A minibinder against an AsnC family transcriptional regulator

The surface that concerns us, on an AsnC family transcriptional regulator, was a largely hydrophobic patch built from strands, a helix and neighbouring loops, with charged side chains and exposed backbone around it. A 73-residue minibinder covered it with two helices. None of these binders was made or tested; all structures and outcomes were computed.

Target sequence: MIERTVALLSTQKLGLSMTVFVEVKLSGHGRRYLAEFEEAIIGHPEVLECYTMAGGMDFMLKVVAQDIASYERFLRDHLLQLPHVHEAHSNIAMSTVKRTTELPLD

Starting binder: SLSEAERERLLRELVAINDEAKRAYANIQRLEDKRDNRGEPLSRAERDELFRSEVRLQYLYQAYFETRRLAAQ

The predicted pose of the binder on its target:
Amino acid sequence: MIERTVALLSTQKLGLSMTVFVEVKLSGHGRRYLAEFEEAIIGHPEVLECYTMAGGMDFMLKVVAQDIASYERFLRDHLLQLPHVHEAHSNIAMSTVKRTTELPLD
Amino acid sequence: SLSEAERERLLRELVAINDEAKRAYANIQRLEDKRDNRGEPLSRAERDELFRSEVRLQYLYQAYFETRRLAAQ
């Protein structure tokens, strides 16, 4: 079963060497607040993944950047400017211990 | 409240921190590629190098944001 085929490119060769996981808290929790943030995030190619979260934070983002400086600019100029953002906590991914596309099939 | 000279010094420091972080991150990725994509076990020296690069990157990441905060005053 193949849902979609994509070409995997080396982030190193594209100059997108850094991954940052970002926890986002919005200032409100109504359906409108969530929908407006979700709609706005789609327009940012630096954001590879965005998940709604159970618990204290509202979203988890996977962001790629060339370096710390480019990530800081993205955070300041784009992420913190998204609608209703109250908090953003950045967690830099330093090394990858495991990453796989294989599914655990039983 | 910062003089122009103080702000310029901090901005130069940001460039230096970012450049060092790029080198530390590239070193981590090189060692990961060897281990994970080329299937070549890391030597003890290489495992130590990976750990030191991670510690250094963590420090540089924190230093970048602190220095940026000071430069914005």
């Amino acid at each position: 079963m193949i849902e979609r085929t994509v070409a995997l490119l080396s982030t190193q060769k594209l100059g997108l060497s850094m991954t940052v996981f970002v926890e986002v808290k919005l200032s409100g929790h109504g359906r409108r607040y969530l929908a407006e943030f979700e709609e706005a995030i789609i327009g940012h190619p630096e954001v590879l993944e965005c998940y709604t979260m159970a618990g204290g934070m509202d979203f988890m983002l996977k962001v790629v950047a060339q370096d710390i400086a480019s990530y800081e600019r993205f955070l300041r100029d784009h992420l913190l400017q998204l609608p209703h953002v109250h908090e953003a906590h950045s967690n830099i991914a330093m090394s990858t211990v495991k990453r796989t596309t294989e599914l655990p099939l039983d | 409240s910062l003089s122009e000279a103080e702000r310029e010094r901090l901005l130069r420091e940001l460039v230096a921190i970012n450049d060092e972080a790029k080198r530390a991150y590239a070193n981590i990725q090189r060692l990961e590629d060897k281990r994970d994509n080329r299937g070549e076990p890391l030597s003890r020296a290489e495992r130590d190098e990976l750990f030191r690069s991670e510690v250094r990157l963590q420090y540089l990441y924190q230093a970048y944001f602190e220095t940026r905060r000071l430069a914005a005053q």

At the start, the binder's first helix ran past target Asp67 and Ile68 toward the loops holding Ser17 and Met94 to Thr96. Its second helix returned across target Met94, Ile92 and Ile68 to reach Tyr71 and Glu72. Each trial altered the current lead, meaning the best design so far, and was judged against it.

Trial 1. With L57F, in the second helix, the starting design was predicted to be outperformed. Binder Leu57 had rested on target Ile92 and Met94, and Phe57 kept both while reaching Ile68, so the ring probably filled the hydrophobic patch more fully. Binder Glu32 also gained a hydrogen bond to target Thr96. This variant became the current lead.

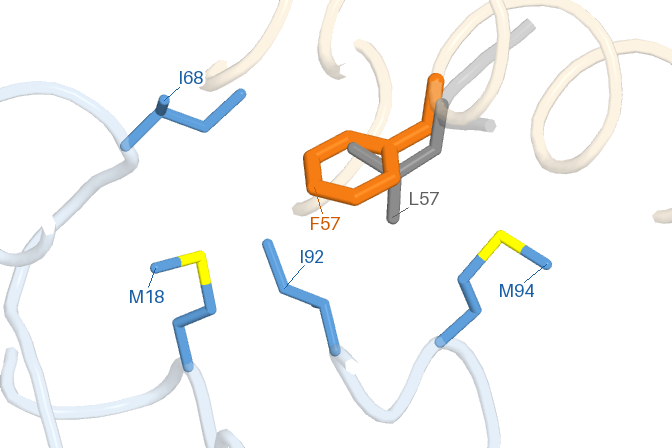
L57F, with the old side chain in gray, the new one in orange, and target Met18, Ile68, Ile92 and Met94 in blue. Throughout, dashed lines are the polar contacts of just the one model drawn; the text counts only contacts that most of the models share.

Trial 2. The Q58H variant, modelled with the target, seemed about as good a binder as the current lead. Both glutamine and histidine only grazed target Met94, suggesting a peripheral position. Binder Gln29 lost its hydrogen bond to the backbone of target Ser17 at no evident cost, and the lead stood.

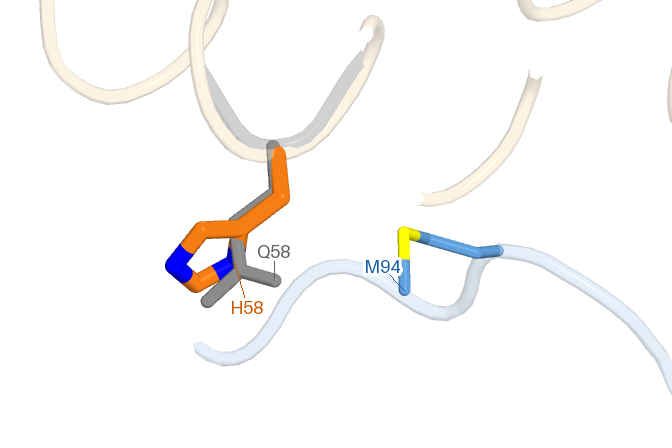
Q58H beside target Met94.

Trial 3. Taken alone, Y61W was expected to bind far more tightly than the current lead. Binder Tyr61, on the second helix, had lain against target Ile68 and Ile92, whereas Trp61 also reached Val20, Tyr71 and Ser90. Its broader ring system apparently bridged the target's strands and helix better. Although binder Glu32 lost its new hydrogen bond, Trp61 was carried forward alongside Phe57.

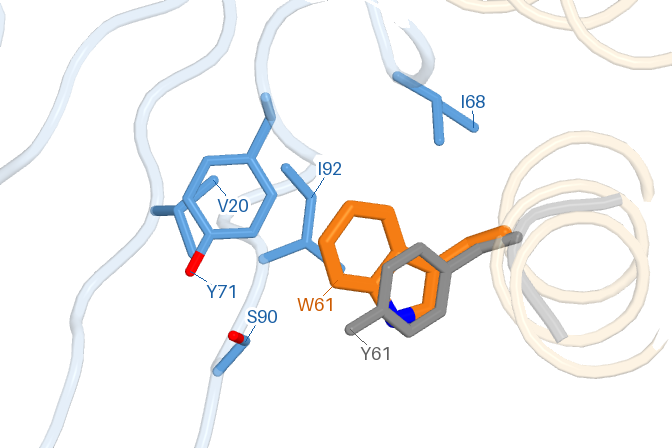
Y61W among target Val20, Ile68, Tyr71, Ser90 and Ile92.

Trial 4. With Q58L and Y64L together, the current lead was predicted to remain the better binder by far. The variant could not be placed reliably on the target. Binder Tyr64 had covered target Ile68, Ala69 and Glu72, while Gln58 hardly met the target, so losing the ring was the likelier cause, though neither substitution was tried alone.

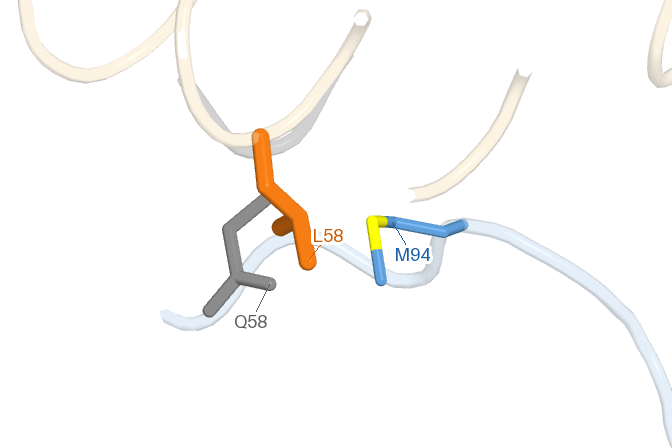
Q58L near target Met94, with the variant overlaid on the earlier design's pose.

Trial 5. Modelled with the target, F57Y appeared to be a much weaker binder. Binder Phe57 had been surrounded by target Met18, Ile68, Ile92 and Met94, and tyrosine gave no trustworthy complex. Notice that only a hydroxyl was added: it may have lacked room, or a hydrogen-bonding partner, among those nonpolar side chains.

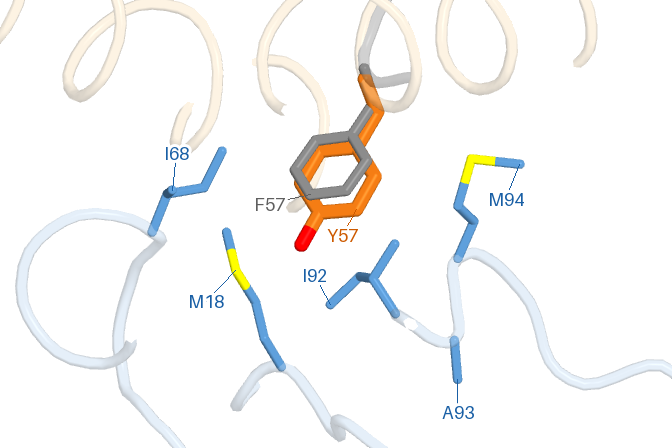
F57Y superimposed on the earlier design's pose, with target Met18, Ile68, Ile92, Ala93 and Met94.

Trial 6. By itself, R68Q was expected to bind about as tightly as the current lead. Binder Arg68, late in the second helix, had formed a salt bridge with target Glu72 while sitting near the positive target Arg76. Glutamine hydrogen-bonded to Glu72 instead. Giving up both an attraction and a repulsion may have evened out, and the arginine stayed.

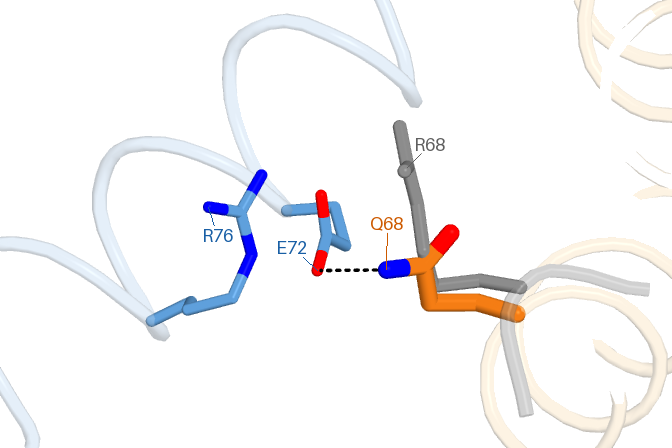
R68Q with target Glu72 and Arg76.

Trial 7. Against F57M, the current lead was predicted to stay the stronger binder. Methionine still touched target Ile68 and Met94 but missed Met18 and Ile92. Being hydrophobic was seemingly not enough, since the flexible chain covered less of the patch than the flat ring had.

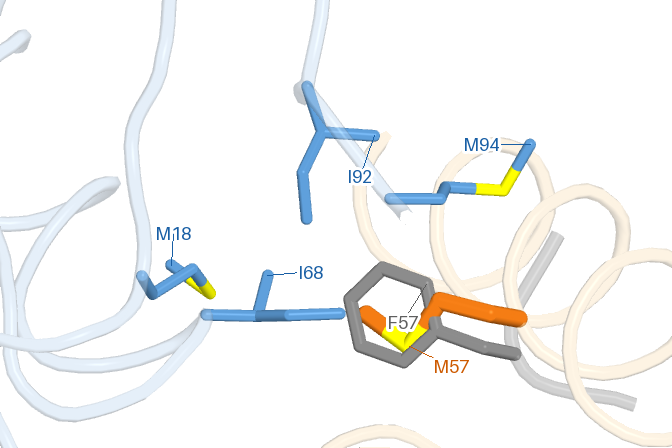
F57M among target Met18, Ile68, Ile92 and Met94.

Trial 8. The variant combining E32A and F57I seemed a weaker binder when modelled. In the first helix, Ala32 gave up the glutamate's contact with target Ser95 and its hydrogen bond to the Thr96 backbone. Binder Ile57 kept target Ile92 and Met94 but lost Met18 and Ile68. Binder Tyr25 also traded target Met94 for Ile92 and lost its bond to the Ser17 backbone. Either substitution could have been responsible, and neither was kept.

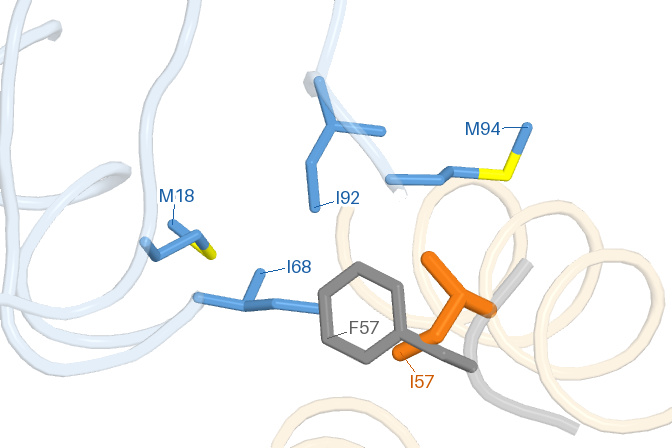
F57I with target Met18, Ile68, Ile92 and Met94.

Trial 9. On its own, W61V was expected to bind less tightly than the current lead. Valine retained target Ile68 and Ile92 but fell short of Val20, Tyr71 and Ser90. Binder Glu32 recovered a hydrogen bond to target Thr96, which apparently did not make up for the lost coverage.

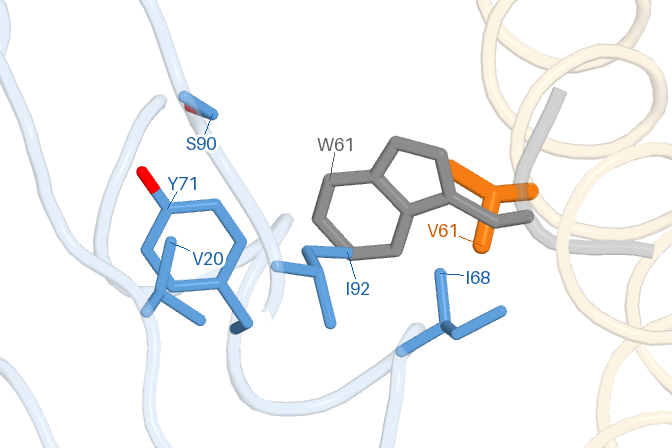
W61V facing target Val20, Ile68, Tyr71, Ser90 and Ile92.

Trial 10. With A21S, in the first helix, the current lead was predicted to be roughly matched. Serine sat against target Ile68 just as alanine had, and was presumably small enough to be accommodated despite its hydroxyl. The lead was unchanged.

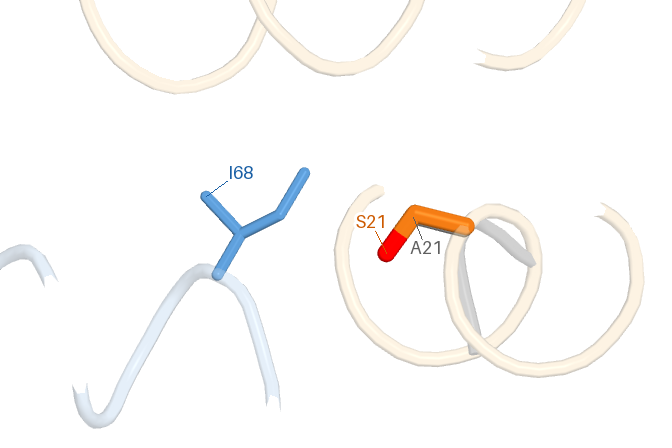
A21S next to target Ile68.

Trial 11. Modelled together, F57D and Q58V appeared to make a far weaker binder, for which no dependable placement emerged. Aspartate would have put a charge where binder Phe57 had met target Met18, Ile68, Ile92 and Met94. Burying a charge is costly, so this probably mattered more than the change at the peripheral Gln58, although the trial did not separate them.

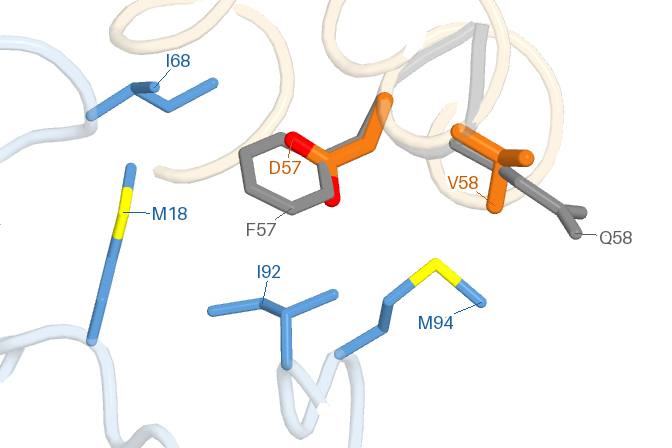
F57D and Q58V overlaid on the earlier design's pose, with target Met18, Ile68, Ile92 and Met94.

Trial 12. Taken alone, W61L was expected to bind far less tightly than the current lead. Like valine, leucine touched only target Ile68 and Ile92, which again suggested that the breadth of tryptophan mattered. The contacts did not explain why leucine suffered more than valine.

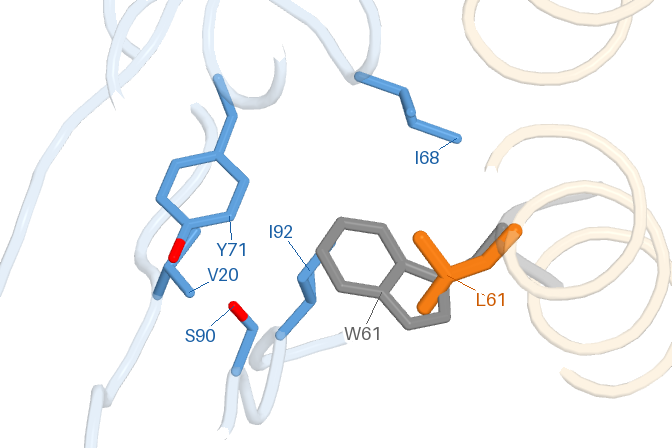
W61L with target Val20, Ile68, Tyr71, Ser90 and Ile92.

Trial 13. With Q29L, the prediction was an approximate tie with the current lead. Binder Gln29, in the first helix, by then only brushed target Ser17, and leucine made no lasting contact. There seemed little to lose here, and the glutamine remained.

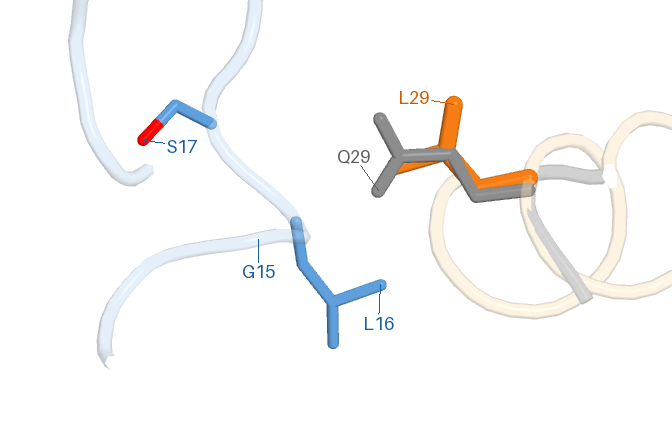
Q29L near target Gly15, Leu16 and Ser17.

Trial 14. The A21T variant, modelled in the complex, seemed a much weaker binder. Threonine still met target Ile68, and binder Asn18 now touched that residue too, but binder Phe57 lost contact with it and Trp61 lost target Ser90. Since serine had been tolerated, threonine's extra methyl group may have crowded a close approach and disturbed the nearby rings.

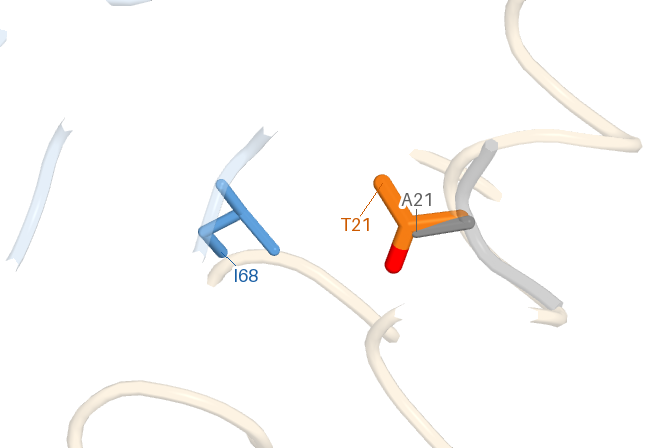
A21T beside target Ile68.

Trial 15. By itself, F65S was expected to bind more loosely than the current lead. Binder Phe65, on the second helix, had leaned on Tyr71 and Glu72 of the target's helix. Serine held no consistent contact, presumably because it was too short to span the gap.

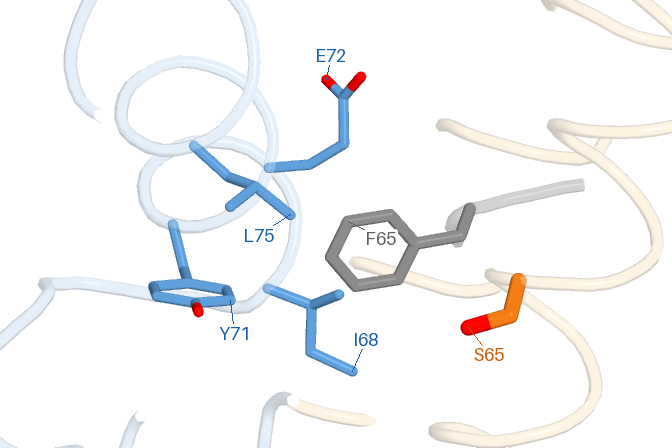
F65S with target Ile68, Tyr71, Glu72 and Leu75.

Trial 16. With A21G and Y59E together, the current lead was predicted to be outperformed. Gly21 only skimmed target Ile68, where alanine had rested, and binder Trp61 gained target Met18 while losing Ser90. Position 59, in the second helix, had no steady contact before or after. Removing a methyl group may have let the binder settle differently, but neither substitution could be credited alone. Both entered the current lead.

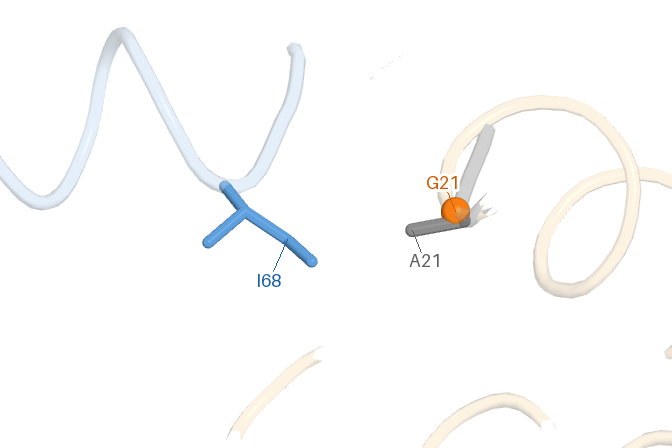
A21G next to target Ile68.

Trial 17. Modelled with the target, N18W appeared to be a far weaker binder and gave no reliable complex. Binder Asn18, in the first helix, had hydrogen-bonded to target Asp67 and to the backbone of Ile68 and Ala69, at the start of the target's helix. A bulky tryptophan probably could neither fit there nor reproduce the small amide's bonds.

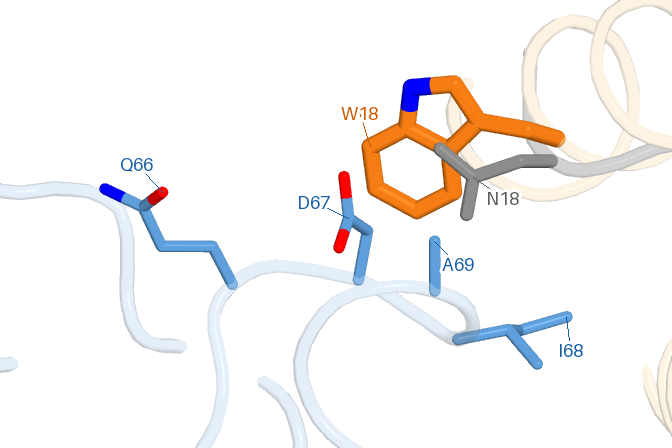
N18W superimposed on the earlier design's pose, with target Gln66, Asp67, Ile68 and Ala69.

Trial 18. Taken as a pair, G21I and R35Y were expected to bind much less tightly than the current lead, and the variant's position on the target was uncertain. Isoleucine brought a branched side chain toward target Ile68, recalling the trouble with threonine. Tyrosine replaced binder Arg35, which had hydrogen-bonded to the backbone of target Thr96. Either change, or both, could have done the damage.

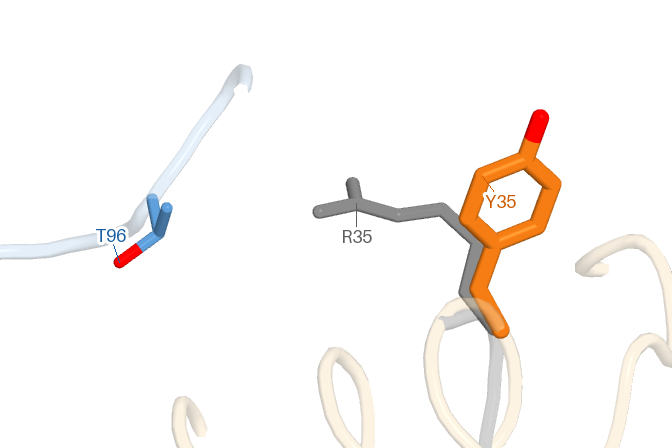
R35Y near target Thr96, with the variant overlaid on the earlier design's pose.

Trial 19. Against K22R with F57L, the current lead was predicted to remain much the better binder. Binder Arg22 formed a salt bridge with target Asp67, which the lead's lysine had simply touched. Leu57, however, only grazed target Met18 and Ile92 and lost Ile68 and Met94. Binder Tyr25 also lost target Met94 and a hydrogen bond to the Ala93 backbone. Given the first trial, the missing ring was the likelier cause, though this pair did not isolate it.

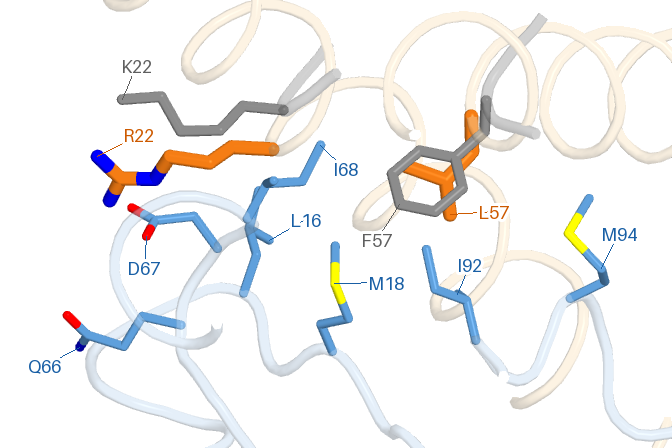
F57L and K22R with target Leu16, Met18, Gln66, Asp67, Ile68, Ile92 and Met94.

The best design overall was therefore the lead from trial 16, carrying A21G, L57F, Y59E and Y61W. It was predicted to bind far better than the start, and its interface was modelled with confidence.

Final binder: SLSEAERERLLRELVAINDEGKRAYANIQRLEDKRDNRGEPLSRAERDELFRSEVRFQELWQAYFETRRLAAQ

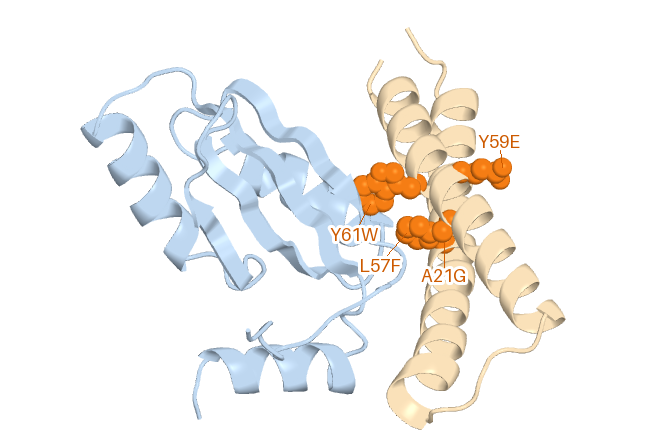
The whole final complex, with the target in pale blue, the binder in pale orange and the side chains that differ from the start as orange spheres.

So what did this target want? Above all, the predictions favored aromatic side chains on the hydrophobic patch around target Ile68 and Ile92: phenylalanine at binder position 57 and tryptophan at 61, supported along the target's helix by Phe65 and probably Tyr64. They also favored a very small residue at binder position 21, where glycine did best in the company of Glu59.

Around that core, the favored design kept binder Asn18 hydrogen-bonded at the start of the target's helix, with Tyr25, Glu32, Arg35 and Glu54 bonding to the target's loops. Binder positions 29, 58 and 68 tolerated the single substitutions tried. The predictions argued against aliphatic, hydroxyl-bearing or charged replacements at 57, smaller side chains at 61 or 65, branching at 21 and bulk at 18.